Interviewer: The target is a ricin B lectin domain-containing protein from Rhizophagus.

Target sequence: MKFNTLLLLLTTLTAVALSQRLGQTIIHLLDQDLYWGLNDTDVVLYPGGVRPAIWTRIPFHDGTSINIDGKSVQYNGDSKPLTIEEPNGSLAQRWIFEDGPEGSFLICSREDINECATAFEEPSGWPKWAVKAENRTYSHLQLWKMYGIPL

Starting binder: NREIIRELFNVLAILLYAFSYFRKEGDDEEEIEKEILKVLKKLVKFIGKKYGLSEEKTEKIYNFLKRQIREFRKNNKADYFEIADFLREELQ

Structure prediction before any mutation:
Amino acid sequence: MKFNTLLLLLTTLTAVALSQRLGQTIIHLLDQDLYWGLNDTDVVLYPGGVRPAIWTRIPFHDGTSINIDGKSVQYNGDSKPLTIEEPNGSLAQRWIFEDGPEGSFLICSREDINECATAFEEPSGWPKWAVKAENRTYSHLQLWKMYGIPL
Amino acid sequence: NREIIRELFNVLAILLYAFSYFRKEGDDEEEIEKEILKVLKKLVKFIGKKYGLSEEKTEKIYNFLKRQIREFRKNNKADYFEIADFLREELQ
Repeated sequence: MKFNTLLLLLTTLTAVALSQRLGQTIIHLLDQDLYWGLNDTDVVLYPGGVRPAIWTRIPFHDGTSINIDGKSVQYNGDSKPLTIEEPNGSLAQRWIFEDGPEGSFLICSREDINECATAFEEPSGWPKWAVKAENRTYSHLQLWKMYGIPL
Repeated sequence: NREIIRELFNVLAILLYAFSYFRKEGDDEEEIEKEILKVLKKLVKFIGKKYGLSEEKTEKIYNFLKRQIREFRKNNKADYFEIADFLREELQ
């Protein structure tokens, strides 16, 4: 049993025990009925009517992780799909939520703050939409809403 | 009753994150599970007491969440909807 393991769990415990602000959320485009979901490890968008993925945000000192099934959303470079990966504490798995219009957010990588989660319509196939990192433009394809899911 | 369900989900989400993190670090999965379950038990007891649950109901919830962590270890997934259904029925 490692002291580092126990210490990290106790830190996480304290955050959870003190916070009713952590919760399960859905993430969707501001202007379109398209919701963050998964295709294998790729973060994609599904239309309303498809059961949405439920995400948990965990704040850290250097940004926020976005998590599902014990895995974290990762920035993989410019114009690359966002994926879920095993947590590793890297800046590629830390996100900054920048306020946008109408209560929306940009979700930008702590590893490269100019790179933000962006909806991308694929030419064909299903799911029809990917989520990729692209330079910040404040395009409506980069403006996200989040709301808590009542359980 | 929605607050207690949310808190229990937060506990589970954090513990699955921690499990995956230490597994990625190369720690022994049996030891990780042992420590995770100790923490789960303490947190579920704390939450049960906070919301006035009987010891019997608190233990039932703990055993269910323990099973979910063991399934996660095997399958690398948690069934959010199965968990929500159990908690809603138990905490109604």

Every structure and binding outcome here is computed, and none is measured.

The first design makes Leu16→Ala, Tyr17→Lys and Val39→Thr in the binder. Tyr17 lies against the target's Ile58, Phe60, Asn67 and Pro87, Leu16 grazes Gly70, and Val39 has no steady partner. Would binding be worse or better?

Designer: Far worse, as predicted, with no reliable pose. Lysine probably puts a charge where a ring covered a largely greasy patch.

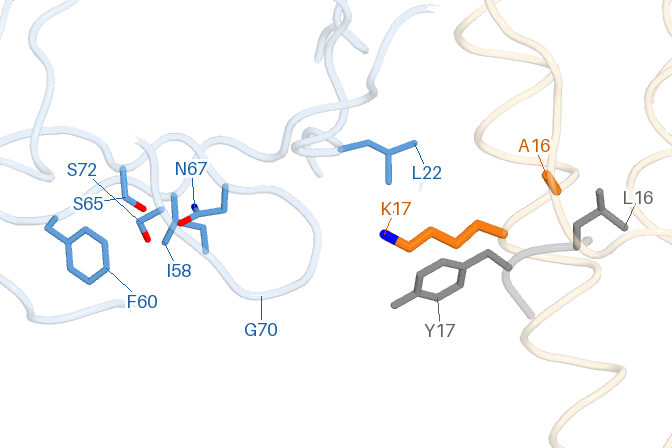
Tyr17→Lys and Leu16→Ala near the target's Ile58, Phe60 and Gly70, with old side chains gray, new ones orange and target residues blue. Throughout, dashed lines are the polar contacts of just the one model drawn; only those that persist from model to model count as bonds in the text.

Interviewer: Take Arg6→Met, Glu35→Gln and Asn76→His. Arg6 rests on the target's Gly23, Glu35 brushes Met1 and Leu6, and Asn76 brushes Asp69 and Lys71. A stronger binder or a weaker one?

Designer: Neither; predicted binding is about equal, so the starting design remains the template. Gln35 meets the target's Phe3 and the other replacements make only glancing contact, while binder Arg23 loses its salt bridge to Glu86.

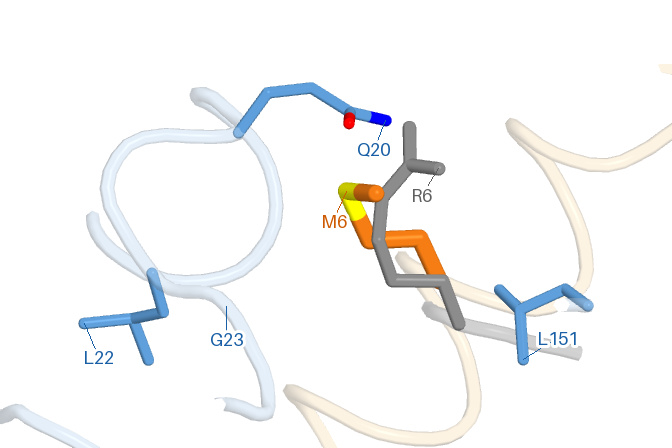
Arg6→Met beside the target's Leu22, Gly23 and Leu151.

Interviewer: How do Ala13→Gln, Arg23→Gln and Tyr80→Leu look? The original residues meet the target's Thr56, Glu86 and Ile54, respectively.

Designer: Very poor; the prediction finds no dependable complex. Glutamine may crowd alanine's space, and a salt bridge and an aromatic ring go too.

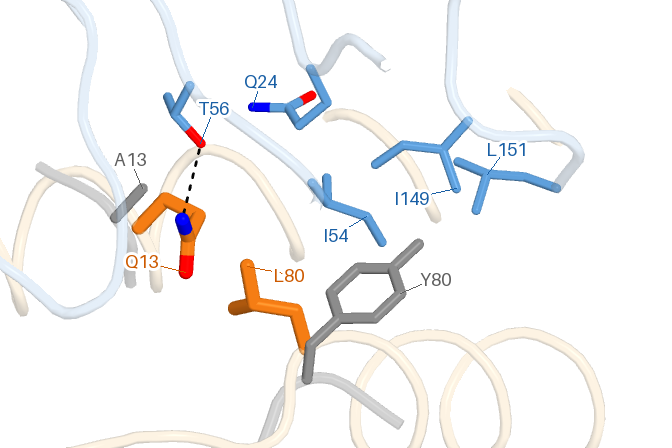
Tyr80→Leu and Ala13→Gln near the target's Ile54 and Thr56.

Interviewer: Do Val11→Leu, Leu15→Gln and Lys50→Arg hurt? None of these positions touches the target steadily.

Designer: Yes, predicted binding suffers badly, and the pose becomes uncertain. Contacts don't explain it, though polar Gln15 might disturb the binder's own packing.

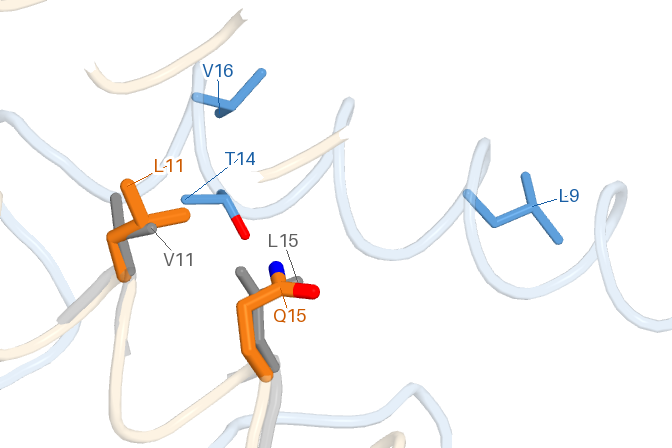
Val11→Leu and Leu15→Gln with the target's Leu9, Thr14 and Val16.

Interviewer: Would Leu16→Val, Ile36→Asp and Phe81→Tyr make things worse or better? Leu16 skims the target's Gly70, Ile36 has no regular contact, and Phe81 leans on Arg51.

Designer: Much worse, with no trustworthy pose predicted. Aspartate and valine both favor helices less than the residues they replace, so the fold may suffer.

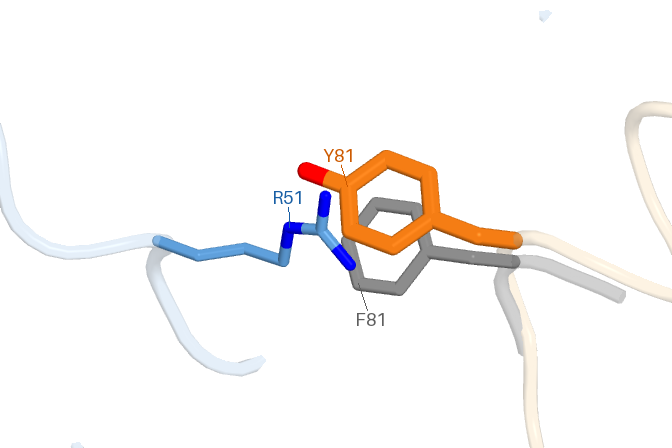
Phe81→Tyr, laid onto the earlier design's pose, beside the target's Arg51.

Interviewer: Next come Tyr17→His, Ala18→Phe and Arg23→Tyr. Tyr17 covers the target's Ile58 and Phe60 patch, Ala18 just reaches Leu9, and Arg23 pairs with Glu86. Stronger or weaker?

Designer: Far weaker in the prediction, without a convincing pose. Histidine may be too small and polar for that patch, or phenylalanine too bulky at 18.

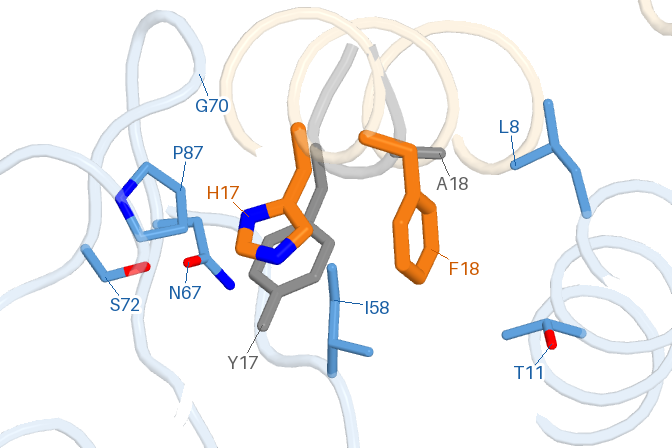
Tyr17→His and Ala18→Phe near the target's Leu8, Ile58 and Pro87.

Interviewer: How about Arg2→Lys, Ala13→Lys and Ala18→Val? Arg2 touches the target's Pro150 and Leu151, hydrogen-bonding to the latter's backbone. The alanines sit by Thr56 and Leu9.

Designer: Very poor; no modelled pose is reliable. Enlarging either alanine has now accompanied a steep drop twice, which suggests little room there.

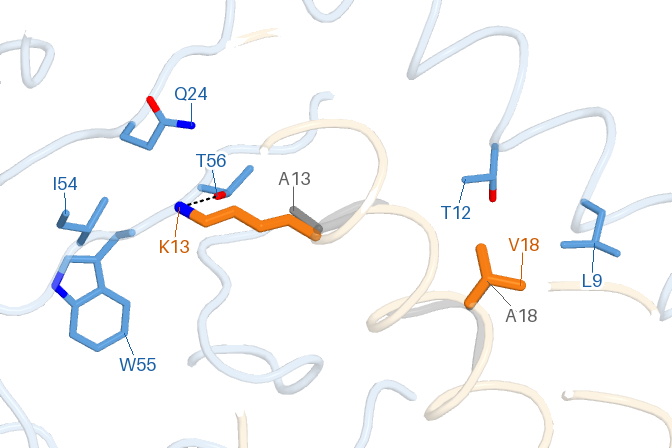
Ala13→Lys and Ala18→Val near the target's Leu9 and Thr56.

Interviewer: Do Arg6→Leu, Phe22→Ala and Phe81→Trp hurt? Arg6 contacts the target's Gly23, Phe22 its Thr5 and Leu9, and Phe81 its Arg51.

Designer: No, they help predicted binding greatly, and this becomes the template. Trp81 spreads over the target's Ile26, Arg51, Pro52, Ile54 and Pro150 and hydrogen-bonds to Pro52's backbone. Binder Leu6 meets Leu151, and Ala22 meets the target's Leu6. The broad indole ring plausibly fills a hollow, while the smaller residue at 22 may let the target's N-terminal helix settle closer. No mutation is tested alone, though.

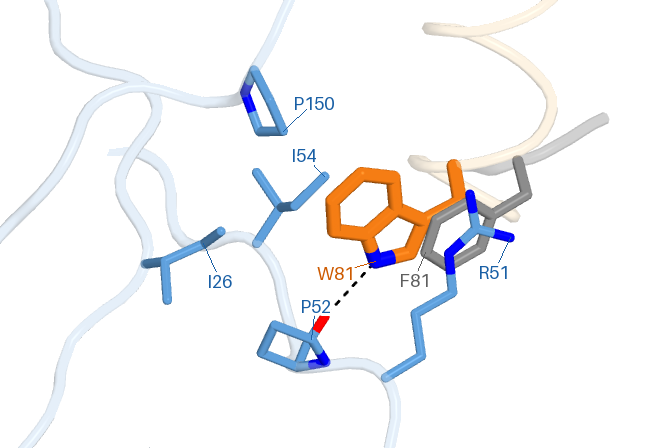
Phe81→Trp among the target's Ile26, Arg51, Pro52, Ile54 and Pro150.

Interviewer: Would Glu7→Lys, Glu35→Gln and Phe46→Tyr be worse or better? Glu7 hydrogen-bonds to the target's Gln20, Glu35 touches Phe3, and Phe46 touches Leu18.

Designer: Neither, by prediction, so the template stays. Lys7 bonds to the target's Leu18 backbone instead, Gln35 contacts Phe3 and Leu6, and Tyr46 keeps Leu18. These look like even trades.

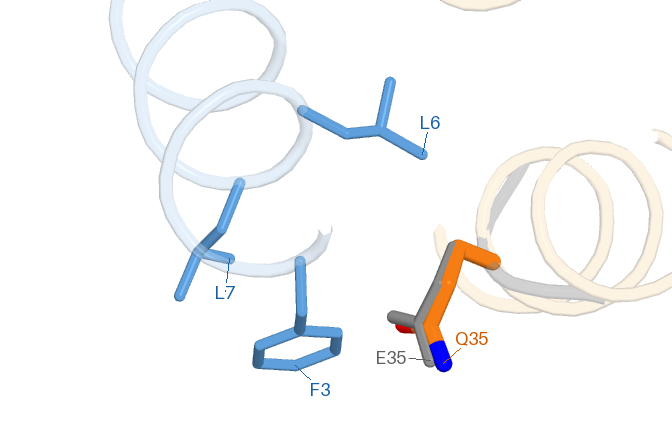
Glu35→Gln beside the target's Phe3, Leu6 and Leu7.

Interviewer: Consider Glu35→Ala, Leu43→Phe and Phe72→Leu. The existing residues lie on the target's Phe3, on Thr14, and on Asp69 and Gly70, respectively. Stronger or weaker?

Designer: Weaker, as modelled. Ala35 loses steady contact, Phe43 shifts to the target's Leu13, and Leu72 keeps only Asp69. Binder Tyr17 also leaves Leu9 and Leu13, so the target's helix probably fits less snugly.

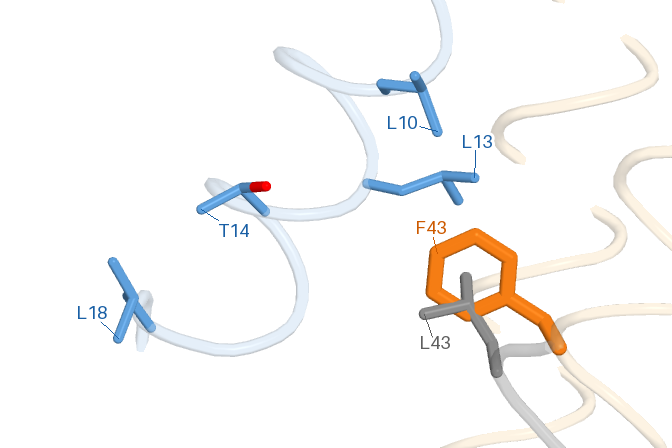
Leu43→Phe near the target's Leu10, Leu13, Thr14 and Leu18.

Interviewer: How do Glu25→Gln and Tyr80→Phe look? Glu25 touches the target's Lys2 and bonds to it through the backbone, while Tyr80 rests on Ile54.

Designer: Promising: predicted binding improves, and both mutations join the template. Phe80 keeps Ile54, while Gln25 has no steady contact here. Dropping a hydroxyl may suit that greasy neighbor, but the contacts show no clear gain.

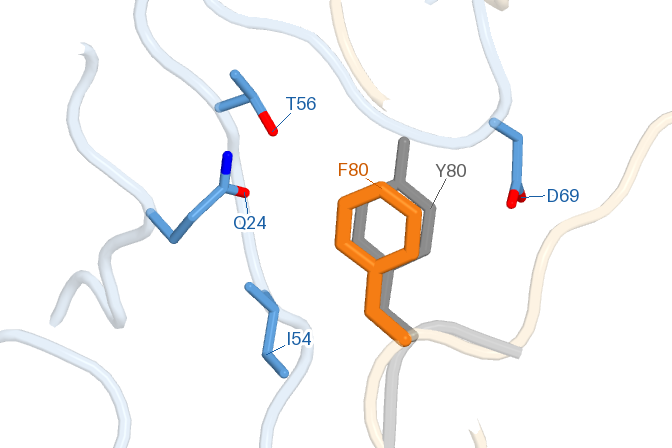
Tyr80→Phe near the target's Gln24, Ile54, Thr56 and Asp69.

Interviewer: Do Arg2→Trp and Trp81→Phe hurt? Arg2 lies on the target's Leu151, and Trp81 spans the site around Pro52.

Designer: Yes, predicted binding falls sharply. Trp2 keeps Leu151, but Phe81 loses the target's Ile26 and Pro150, along with the Pro52 hydrogen bond. Phenylalanine is smaller and lacks the ring NH, which supports a role for tryptophan, although position 2 changes too.

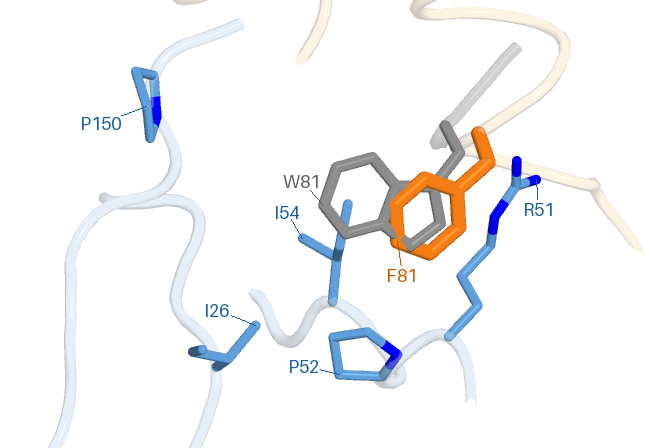
Trp81→Phe among the target's Ile26, Arg51, Pro52, Ile54 and Pro150.

Interviewer: Would Ile32→His, Val39→Leu and Arg88→His be worse or better? Ile32 grazes the target's Leu6, and Val39 its Leu10 and Thr14. Arg88 lies on Leu151 and bonds to Pro150's backbone.

Designer: Far worse; no credible pose is predicted. Histidine may lack the reach needed at 88, or the other mutations may upset packing beside the target's helix.

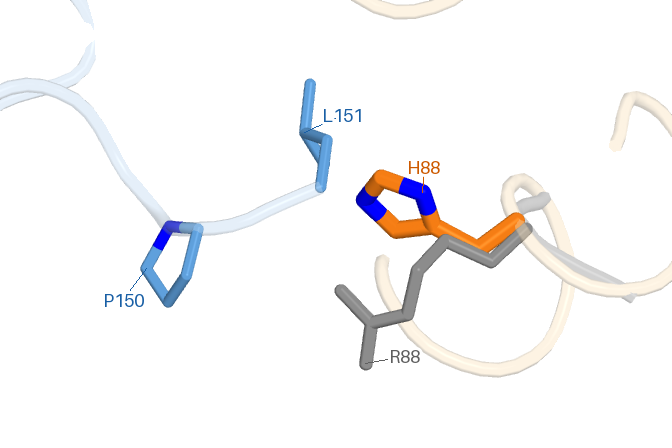
Arg88→His, laid onto the earlier design's pose, by the target's Pro150 and Leu151.

Interviewer: Now Tyr21→Val, Glu35→Leu and Asp85→Arg. Tyr21 contacts the target's Leu9, Pro87 and Asn88, Glu35 touches Phe3, and Asp85 forms a salt bridge with Arg51. Stronger or weaker?

Designer: A weaker binder is expected. Val21 misses the target's Asn88, and Arg85 cannot pair with Arg51, though binder Asp79 does instead. Leu35 finds the target's Leu6, Leu7 and Leu10, apparently without making up for the lost ring and reversed charge.

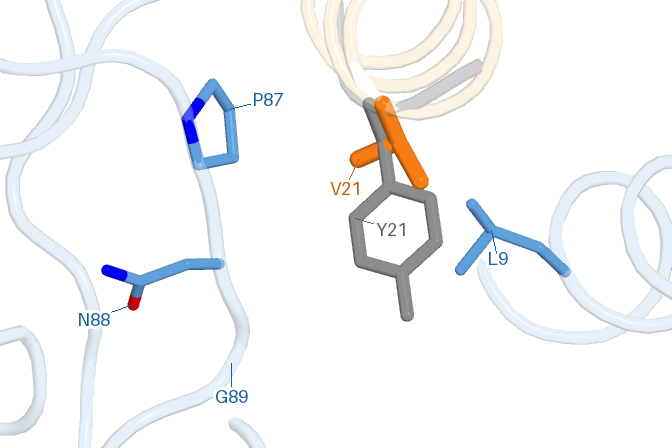
Tyr21→Val near the target's Leu9, Pro87 and Asn88.

Interviewer: How do Ile14→Thr, Tyr21→Arg and Asp85→Glu look? Ile14 sits against the target's Leu13 and Ala17, Tyr21 between Leu9 and the Pro87 loop, and Asp85 opposite Arg51.

Designer: Very poor, by prediction. Arg21 keeps the old contacts but approaches the target's Arg94, likely causing repulsion. Thr14 brings polarity against Leu13 and Leu22. Glu85 loses the salt bridge despite keeping the charge, so length seems to matter.

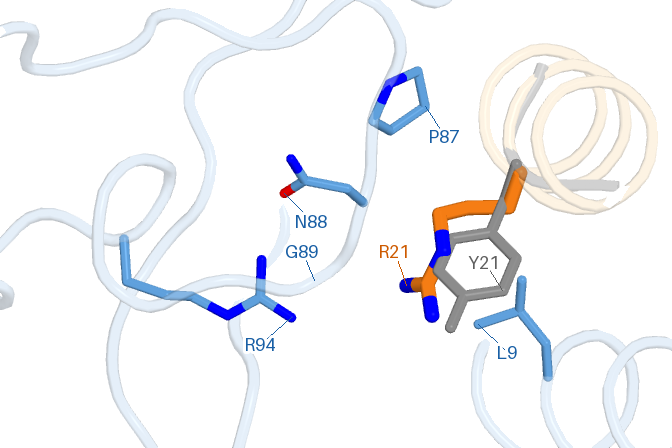
Tyr21→Arg near the target's Leu9, Pro87, Asn88 and Arg94.

Interviewer: Do Leu15→Phe, Tyr17→Phe and Phe80→Tyr hurt? Leu15 brushes the target's Leu10, Tyr17 contacts Leu13, Ile58, Phe60, Asn67 and Pro87, and Phe80 rests on Ile54.

Designer: Yes, modelled binding declines. Yet Phe15 settles on the target's Leu10, Phe17 keeps every partner, and Tyr80 adds a hydrogen bond to Asp69's backbone. Binder Ala18 and Trp81 lose packing on Leu10 and Pro52, so small shifts may outweigh the additions.

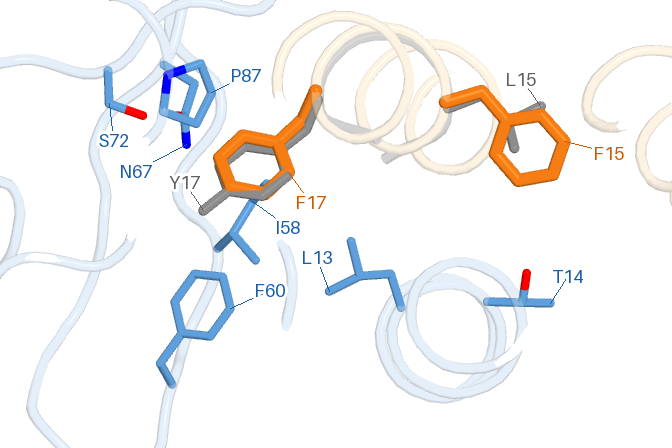
Tyr17→Phe and Leu15→Phe near the target's Leu13, Thr14, Ile58 and Phe60.

Interviewer: Would Tyr21→Phe, Asn76→Gly and Arg88→Lys be worse or better? Tyr21 meets the target's Leu9, Pro87 and Asn88, Asn76 skims Asp69, and Arg88 holds Pro150 and Leu151.

Designer: Better, as predicted, making this the template. Phe21 keeps its partners, so the hydroxyl seems dispensable. Gly76 still skims the target's Asp69 and may ease the binder's loop. Lys88 keeps Leu151 without the Pro150 hydrogen bond, while binder Arg2 and Leu6 gain Ile149. The credit can't be divided.

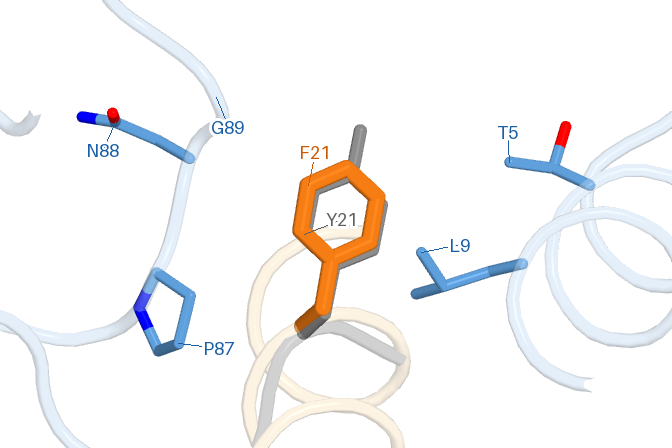
Tyr21→Phe near the target's Leu9, Pro87 and Asn88.

Interviewer: Take Ile14→Tyr, Arg23→Phe and Ala78→Asn. Ile14 touches the target's Leu13 and Ala17, Arg23 pairs with Glu86, and Ala78's backbone bonds to Asp69. Stronger or weaker?

Designer: Much weaker in the prediction. Tyr14 leaves the target's Leu13 but reaches Thr56, Ile58 and Arg57's backbone. The Glu86 salt bridge and Asp69 hydrogen bond vanish, as do the Ile149 contacts of binder Arg2 and Leu6. The bulky ring may displace the binder's first helix.

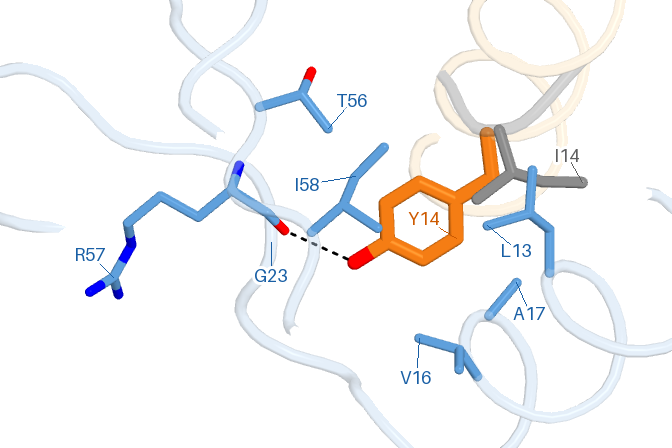
Ile14→Tyr near the target's Leu13, Ala17, Thr56, Arg57 and Ile58.

Interviewer: Which design is best overall?

Designer: The one carrying Arg6→Leu, Tyr21→Phe, Phe22→Ala, Glu25→Gln, Asn76→Gly, Tyr80→Phe, Phe81→Trp and Arg88→Lys. It is predicted to bind far better than the start, with a confidently modelled interface.

Final sequence: NREIILELFNVLAILLYAFSFARKQGDDEEEIEKEILKVLKKLVKFIGKKYGLSEEKTEKIYNFLKRQIREFRKNGKADFWEIADFLKEELQ

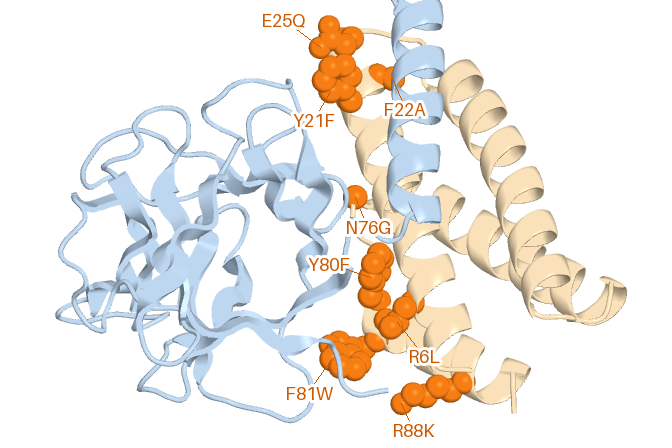
The final complex, with the target pale blue, the binder pale orange and side chains that differ from the start as orange spheres.

Interviewer: What does this target want from a binder?

Designer: The predictions favor well-placed aromatic rings: tryptophan at binder position 81 by the target's Pro52, phenylalanine at 80 on Ile54, tyrosine at 17 over Ile58 and Phe60, and phenylalanine at 21 between Leu9 and Pro87. Binder Leu6 covers the target's Ile149 and Leu151, while Ile14, Val39 and Leu43 line its greasy N-terminal helix, with small alanines at binder positions 13, 18 and 22.

Among polar contacts, they favor binder Asp85 opposite the target's Arg51, Arg23 opposite Glu86, and Ala78's backbone bond to Asp69. They discourage positive charge at 17, 21 or 85, extra bulk at 13, 14 or 18, and polar replacements for the binder's hydrophobic helix residues, even those with little target contact. Since the mutations come in groups, each preference is an inference.